A long, exposed helix poses a difficult chemical problem: it has no deep pocket, and its nonpolar side chains lie among charged and polar ones. A binder must cover the former while accommodating the latter. Here the helix belongs to a streptococcal ribbon-helix-helix protein of the CopG family, and the binder is an 81-residue minibinder that lays two helices along it.

Target sequence: MAEKKQKTLNIRLSLTEKEQLDKLAKDKGLKVSDYVRSILFSDVIQDDVQSNEDVMHILKTELEEKNKQIENLQELLKNQQILSLESNKEKVLLLEEKRGFWTRLFKKRS

Starting binder: SSSDIKEELIELLKSAIKLQKKDKLIIIQLKQLKEQVEHMKDPKDKERQMQILKKAEIQAKEDLKILTIIIKVAEKLLKNN

Predicted complex (target, then binder):
């Protein structure tokens, strides 16, 4: 029976990167998904300098993708934090108005 | 050359760790904003903001998993070089 918690990892590659990955998997006699999985999760790291360069290129590409995604998330947070600060600013303004009311009230006795 | 590859792996690892730390902070901040949004008075605005934050949280958590994998693979490549 298939595993119940399988999730798909989507990685965007240039045409050149896809061709390199296909070649690397074929040279190892593996499906592309199995080759990628073996590099990412296996303790079997090859001493082949060319293979290490190809894996490093894949990591660079994925890291660039995540950097863009993190920048988008940071912008979202900045926008949402601005909205929250404006709500708190409104509460502070209301408190200042109430304080001024009480200050005027107490001074009237003089 | 092998020296150039090692230097590039070190820079990649530094960048990945930096992003991982940013992503962890983003996840914490998203949780805090979700708590603030739950106290909003306009139910349409509350629902819209909550959906945005929940989608952002899912994305941030997926990014964290991938960044952790990138770091582990980069560390193993450095160990073997």
């Amino acid at each position: 029976m298939a595993e119940k918690k399988q999730k798909t990892l989507n990685i965007r590659l240039s045409l050149t990167e896809k061709e390199q990955l296909d070649k690397l998997a074929k040279d190892k006699g593996l499906k592309v998904s199995d080759y990628v999985r073996s590099i990412l999760f296996s303790d079997v790291i090859q001493d082949d300098v060319q293979s290490n360069e190809d894996v490093m290129h894949i990591l660079k590409t994925e890291l660039e993708e995540k950097n863009k995604q993190i920048e988008n998330l940071q912008e979202l947070l900045k926008n949402q934090q601005i909205l929250s600060l404006e709500s708190n600013k409104e509460k502070v303004l209301l408190l200042e108005e109430k304080r001024g009311f009480w200050t005027r009230l107490f001074k009237k006795r003089s | 050359s092998s020296s150039d590859i090692k230097e590039e792996l070190i820079e990649l690892l530094k960048s990945a760790i930096k992003l991982q730390k940013k992503d962890k902070l983003i996840i914490i901040q998203l949780k805090q904003l979700k708590e603030q949004v739950e106290h909003m008075k306009d139910p349409k605005d509350k629902e819209r903001q909550m959906q945005i934050l929940k989608k952002a949280e899912i994305q941030a958590k997926e990014d964290l998993k991938i960044l952790t994998i990138i770091i582990k693979v980069a560390e193993k490549l450095l160990k073997n070089n």

Every structure and every effect on binding described here comes from computational prediction, not measurement. Each step makes substitutions in the parent, the best design up to that point.

## Step 1: E8S, L12F, Q59R and N81V

The variant carrying E8S, L12F, Q59R and N81V is predicted to bind the target worse. In the binder's first helix, F12 reaches more of the target than leucine does, adding M56 and L63, but S8 gives up the salt bridge to target K60. Binder R59 and V81 lose hydrogen bonds to target Q69 and N52, respectively. The lost polar pairings may outweigh the added packing, and the parent is kept.

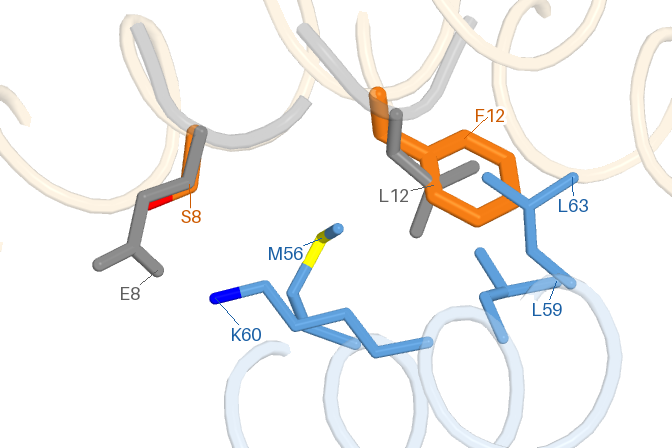
L12F and E8S beside target M56, L59, K60 and L63, with old side chains in gray, new ones in orange and target residues in blue. Only one of the repeated predictions is pictured each time, with dashes for its possible hydrogen bonds; the text counts only contacts that most of the models share.

## Step 2: L19E and L67F

The binder bearing L19E and L67F is modelled to engage the target less tightly than the parent does. Binder L19 lies against target K66, N67 and I70, whereas glutamate keeps only N67. On the second helix, F67 spreads from target K66 to L63 and I70. Placing a charge beside a nonpolar patch is a plausible cost, although the phenylalanine could also be responsible. Neither is retained.

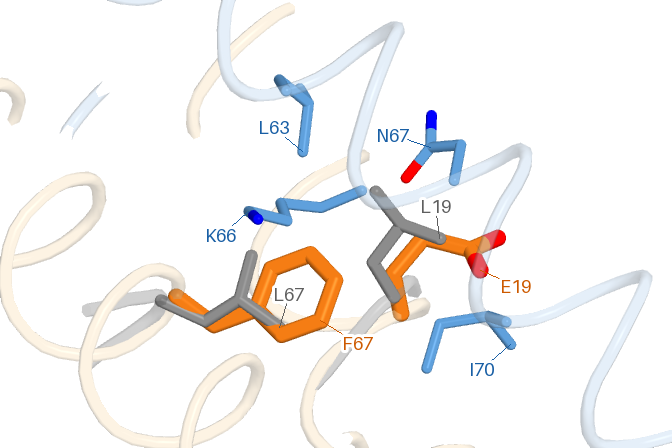
L67F and L19E with target L63, K66, N67 and I70.

## Step 3: E8I, Q29D, L53G and K76Q

Adding E8I, Q29D, L53G and K76Q should make binding weaker. The salt bridge to target K60 again disappears, and D29 sets a carboxylate against target L77. Glycine, which tends to destabilize helices, removes binder L53's light contact with target L76 and Q80. Binder position 76 only grazes the target with either side chain. With several possible causes, no single substitution can be blamed, and all are discarded.

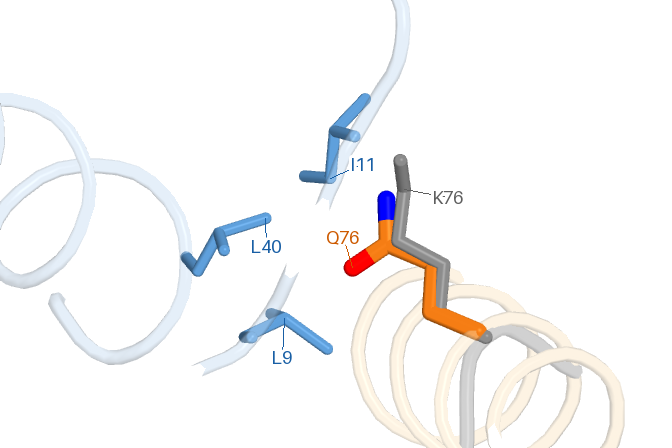
K76Q with target L9, I11 and L40, the old binder superimposed on the new pose.

## Step 4: L9V and A56G

The L9V, A56G variant is predicted to bind about as well as the parent, which stays. Binder V9 preserves the contact with target M56, while G56 only brushes target L73 and L76. The alanine's methyl group, which rests on L76, appears to contribute little.

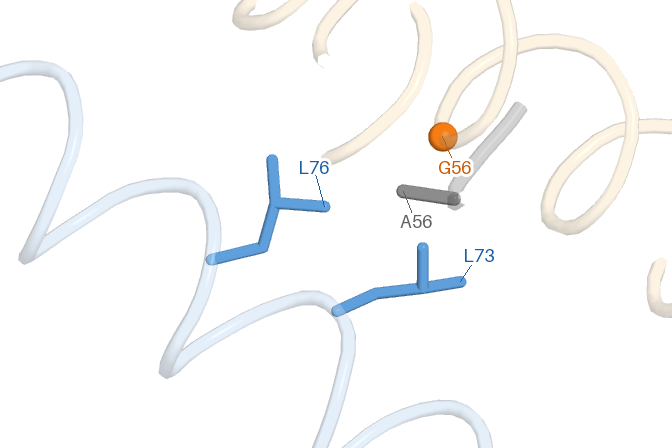
A56G opposite target L73 and L76.

## Step 5: L33Q and L53V

With L33Q and L53V, the binder is expected to engage the target about as tightly as before. Binder Q33 lies against target L77 and Q80, where leucine meets Q80 and Q81, and V53 settles onto Q80. This glutamine-rich stretch seems to accept either a polar or a nonpolar partner at binder position 33. The parent is unchanged.

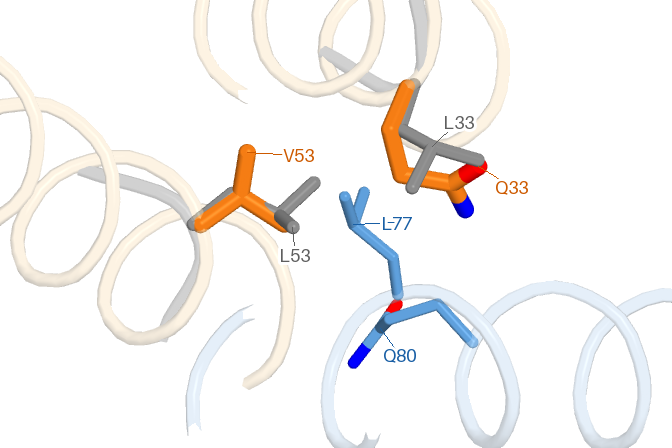
L33Q and L53V near target L77 and Q80, the old binder superimposed on the new pose.

## Step 6: H39Q, M40N, D63I and N81L

Adding H39Q, M40N, D63I and N81L should make binding tighter. Binder I63, in the second helix, gives up aspartate's salt bridge to target K66 but still lies along K66 and Q69, and now reaches target I70. Binder positions 39 and 40 have no stable target contact before or after, and L81 loses the hydrogen bond to target N52.

A lysine offers a hydrocarbon stem as well as a charge, and covering that stem and the nearby isoleucine may be worth more than an exposed ion pair. D63I is thus the likeliest contributor, though it is not tested alone. This variant becomes the parent.

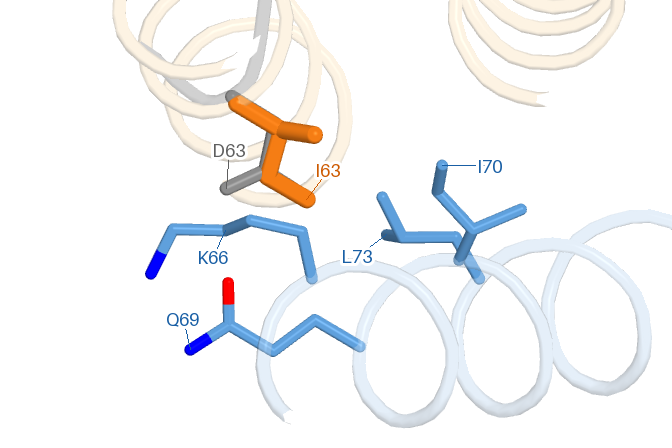
D63I among target K66, Q69, I70 and L73, the old binder superimposed on the new pose.

## Step 7: E8L, L9F, D23S and K72M

The variant with E8L, L9F, D23S and K72M has about the same predicted affinity and is not adopted. Binder L8 and F9 both maintain contact with target M56, while S23 draws back from target I70 and M72 leaves target I11. The salt bridge to K60 is lost without a net penalty, which cautions against blaming it alone for steps 1 and 3.

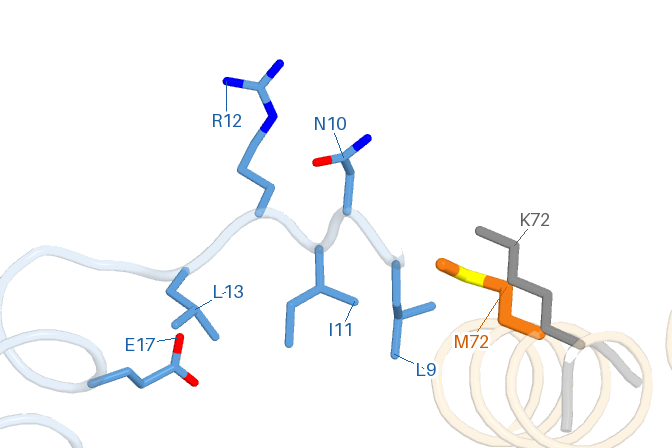
K72M near target L9, N10, I11, R12, L13 and E17.

## Step 8: I5Q and V73I

The binder bearing I5Q and V73I is computed to engage the target as tightly as the parent does. Binder Q5 keeps target M56 and trades contact with E53 for a hydrogen bond to the backbone of V49. Binder I73, like valine, rests on target L59, though it loses target L40. These exchanges appear to balance, and the parent stands.

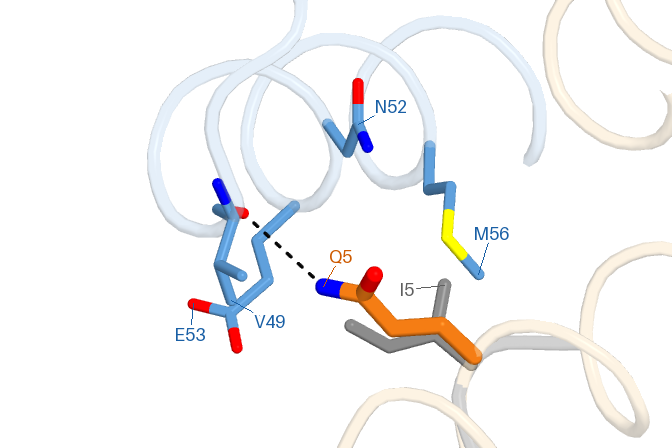
I5Q with target V49, N52, E53 and M56, the old binder superimposed on the new pose.

## Step 9: N40I and A56M

Adding N40I and A56M should strengthen binding. Where binder A56 touches only target L76, methionine spans L73, L76 and L77. In the binder's connecting loop, I40 meets target S87, which asparagine does not engage. Nearby, binder D45 and Q49 form hydrogen bonds to S87, with Q49 leaving target Q80 and lying against L83.

A long, flexible, nonpolar side chain suits a cluster of leucines. Together with step 4, this suggests that alanine and glycine both leave usable space empty, although the gain may equally come from the contacts around S87. Both substitutions pass into the new parent.

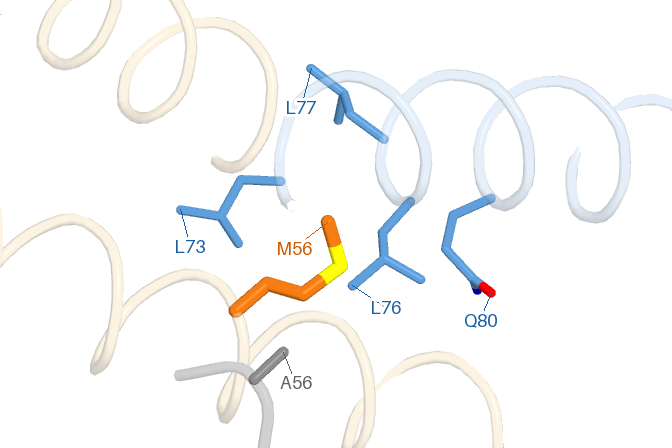
A56M against target L73, L76, L77 and Q80.

## Step 10: Q36N and K76Q

The Q36N, K76Q variant is predicted to bind about as well. Binder Q36 skims target S84 and N88, the shorter asparagine skims only N88, and position 76 has no persistent contact in either form. Little interface is at stake, and the parent is kept.

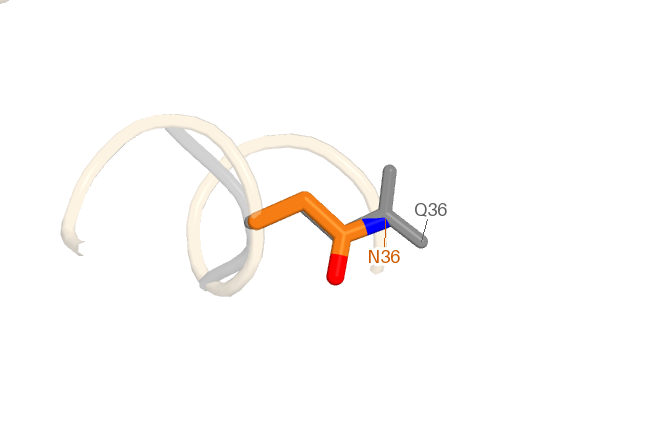
Q36N, with no target residue close enough to draw and the old binder superimposed on the new pose.

## Step 11: I52T and I70H

The binder bearing I52T and I70H is expected to hold the target as tightly as the parent does. Binder T52, branched like isoleucine, stays on target Q80. Binder H70 retains target L59 and E62 but loses L63. Both sites seem to tolerate some polarity, and neither substitution is carried forward.

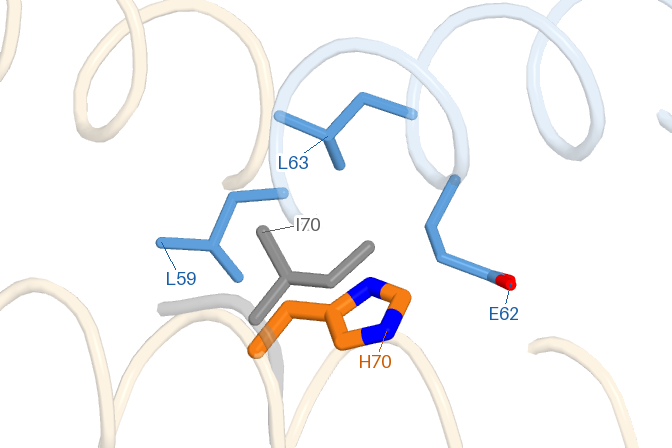
Binder I70H beside target L59, E62 and L63.

## Step 12: I5Q and L33H

Adding I5Q and L33H should leave binding much the same. Binder Q5 again bonds to the backbone of target V49. Binder H33 keeps leucine's contacts with target Q80 and Q81 and adds hydrogen bonds to S84 and the Q80 backbone. Exposed hydrogen bonds must replace bonds to water, which may explain why they bring no clear gain. The parent remains.

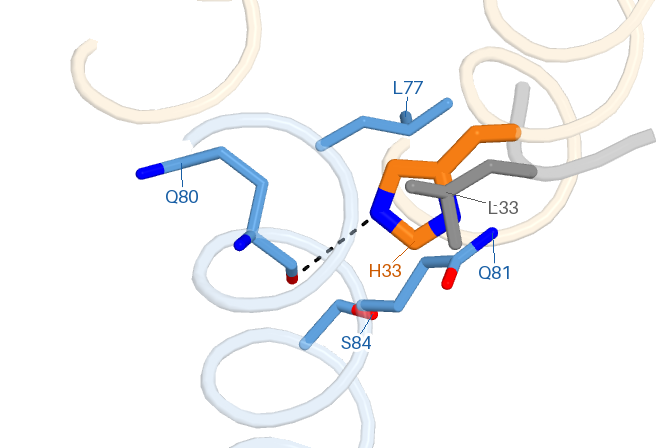
L33H with target L77, Q80, Q81 and S84.

## Step 13: I5Q and K76Q

The I5Q, K76Q variant binds about as well in the model and is set aside. Binder Q5 moves from target E53 to M56, this time without the backbone hydrogen bond, and Q76 picks up target L9, outside the main site. Contacts that vary between designs with the same substitution deserve little weight.

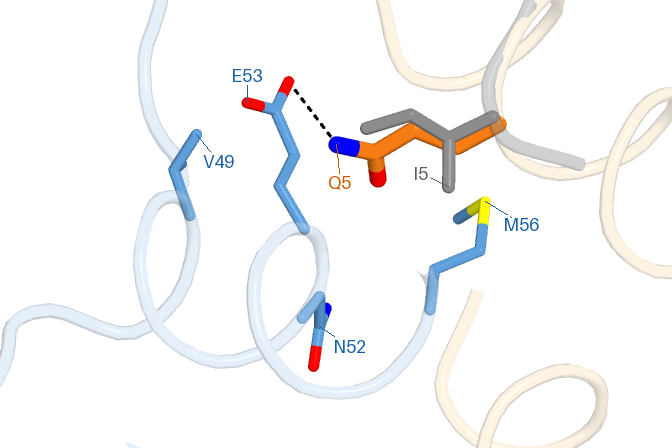
I5Q near target V49, N52, E53 and M56, the old binder superimposed on the new pose.

## Step 14: I69K and I71K

With I69K and I71K, predicted binding is about as tight as the parent's. Neither of these second-helix positions holds a lasting contact with the target, as isoleucine or lysine, so the charges presumably stay clear of the interface. Binder A16 loses contact with target L63 at no evident cost. The parent is retained.

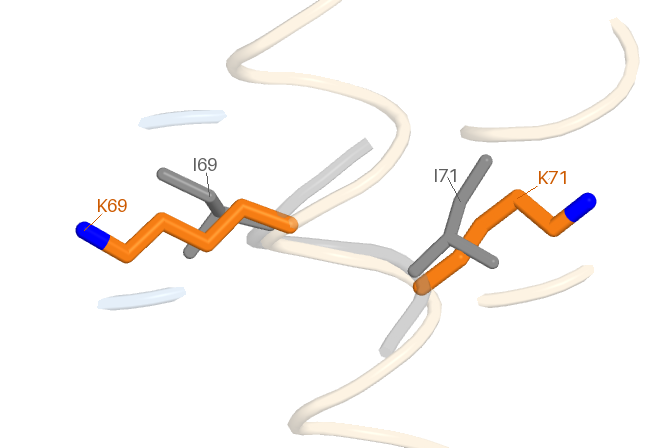
I69K and I71K, with no target residue close enough to draw.

## Step 15: L9E, D23E, D45F and R48N

Adding L9E, D23E, D45F and R48N should make binding weaker. Binder E9 puts a charge against target M56, where leucine, valine and phenylalanine are tolerated. Binder F45 touches target S87 but cannot reproduce aspartate's hydrogen bond, and binder I40 and Q49 lose their packing on S87 and L83, respectively. Binder E23 stays on target I70, while N48 loses a glancing contact with L83. The new charge and the disruption around S87 are both plausible causes, and the variant is dropped.

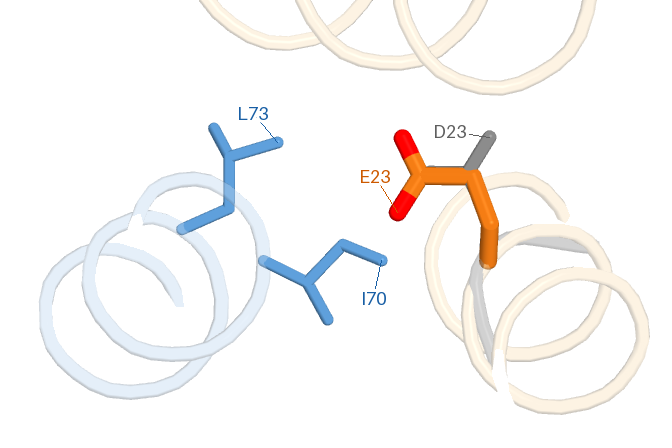
D23E beside target I70 and L73, the old binder superimposed on the new pose.

## Step 16: I26L and L33H

The I26L, L33H variant is predicted to bind about as well as the parent. Binder L26 adds target L73 to its contact with Q74, and H33 again bonds to target S84 and the Q80 backbone, while binder Q29 loses target L77. The contacts are rearranged without a clear advantage, so the parent stays.

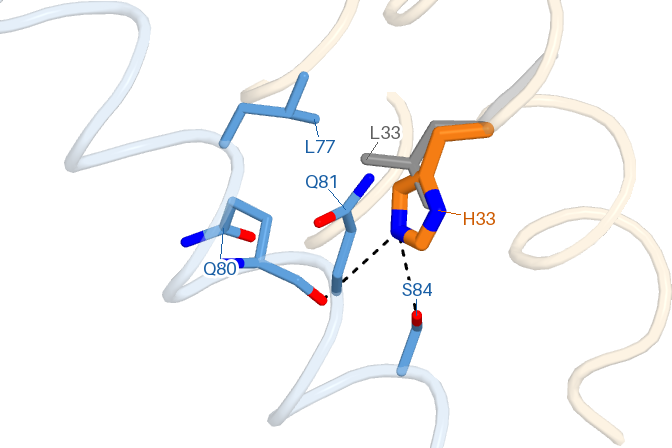
L33H among target L77, Q80, Q81 and S84.

## What this target asks of a binder

The best design is the parent from step 9. It differs from the start by H39Q, M40I, A56M, D63I and N81L, and is predicted to bind better, with a confidently modelled interface.

Final binder: SSSDIKEELIELLKSAIKLQKKDKLIIIQLKQLKEQVEQIKDPKDKERQMQILKKMEIQAKEILKILTIIIKVAEKLLKNL

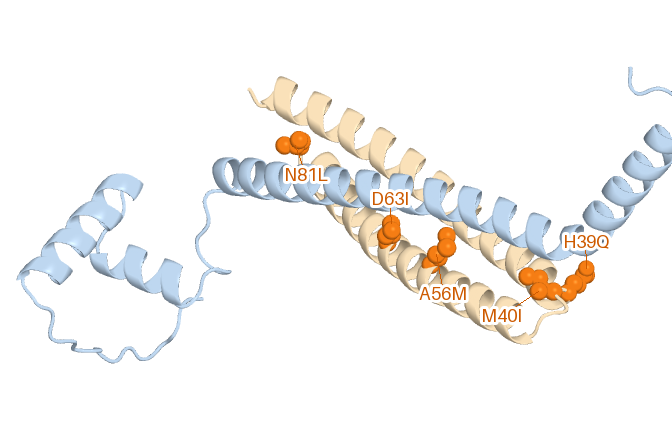
The whole final complex, with the target in pale blue, the binder in pale orange and side chains that differ from the start as orange spheres.

The predictions favor continuous nonpolar coverage of the target helix. Binder L9, L12, A16 and L19 follow target M56, L59, L63 and I70, while binder L30 covers target L77 and binder V73 and L77 cover target L59 and V55. The improved designs add a branched aliphatic residue at binder position 63, against target K66 and I70, and a long nonpolar one at 56, across target L73, L76 and L77. Around target S87, they favor isoleucine at binder position 40 and hydrogen-bonding side chains at 45 and 49. Each of these gains comes from a group of substitutions, so individual credit remains an inference.

Binder positions 5, 33, 52 and 70 accept the polar residues tried, and 69 and 71 accept lysine, without predicted benefit. The changes to avoid, again judged from combinations, are new carboxylates facing nonpolar target residues, as at binder positions 9, 19 and 29, and disruption of the contacts around target S87.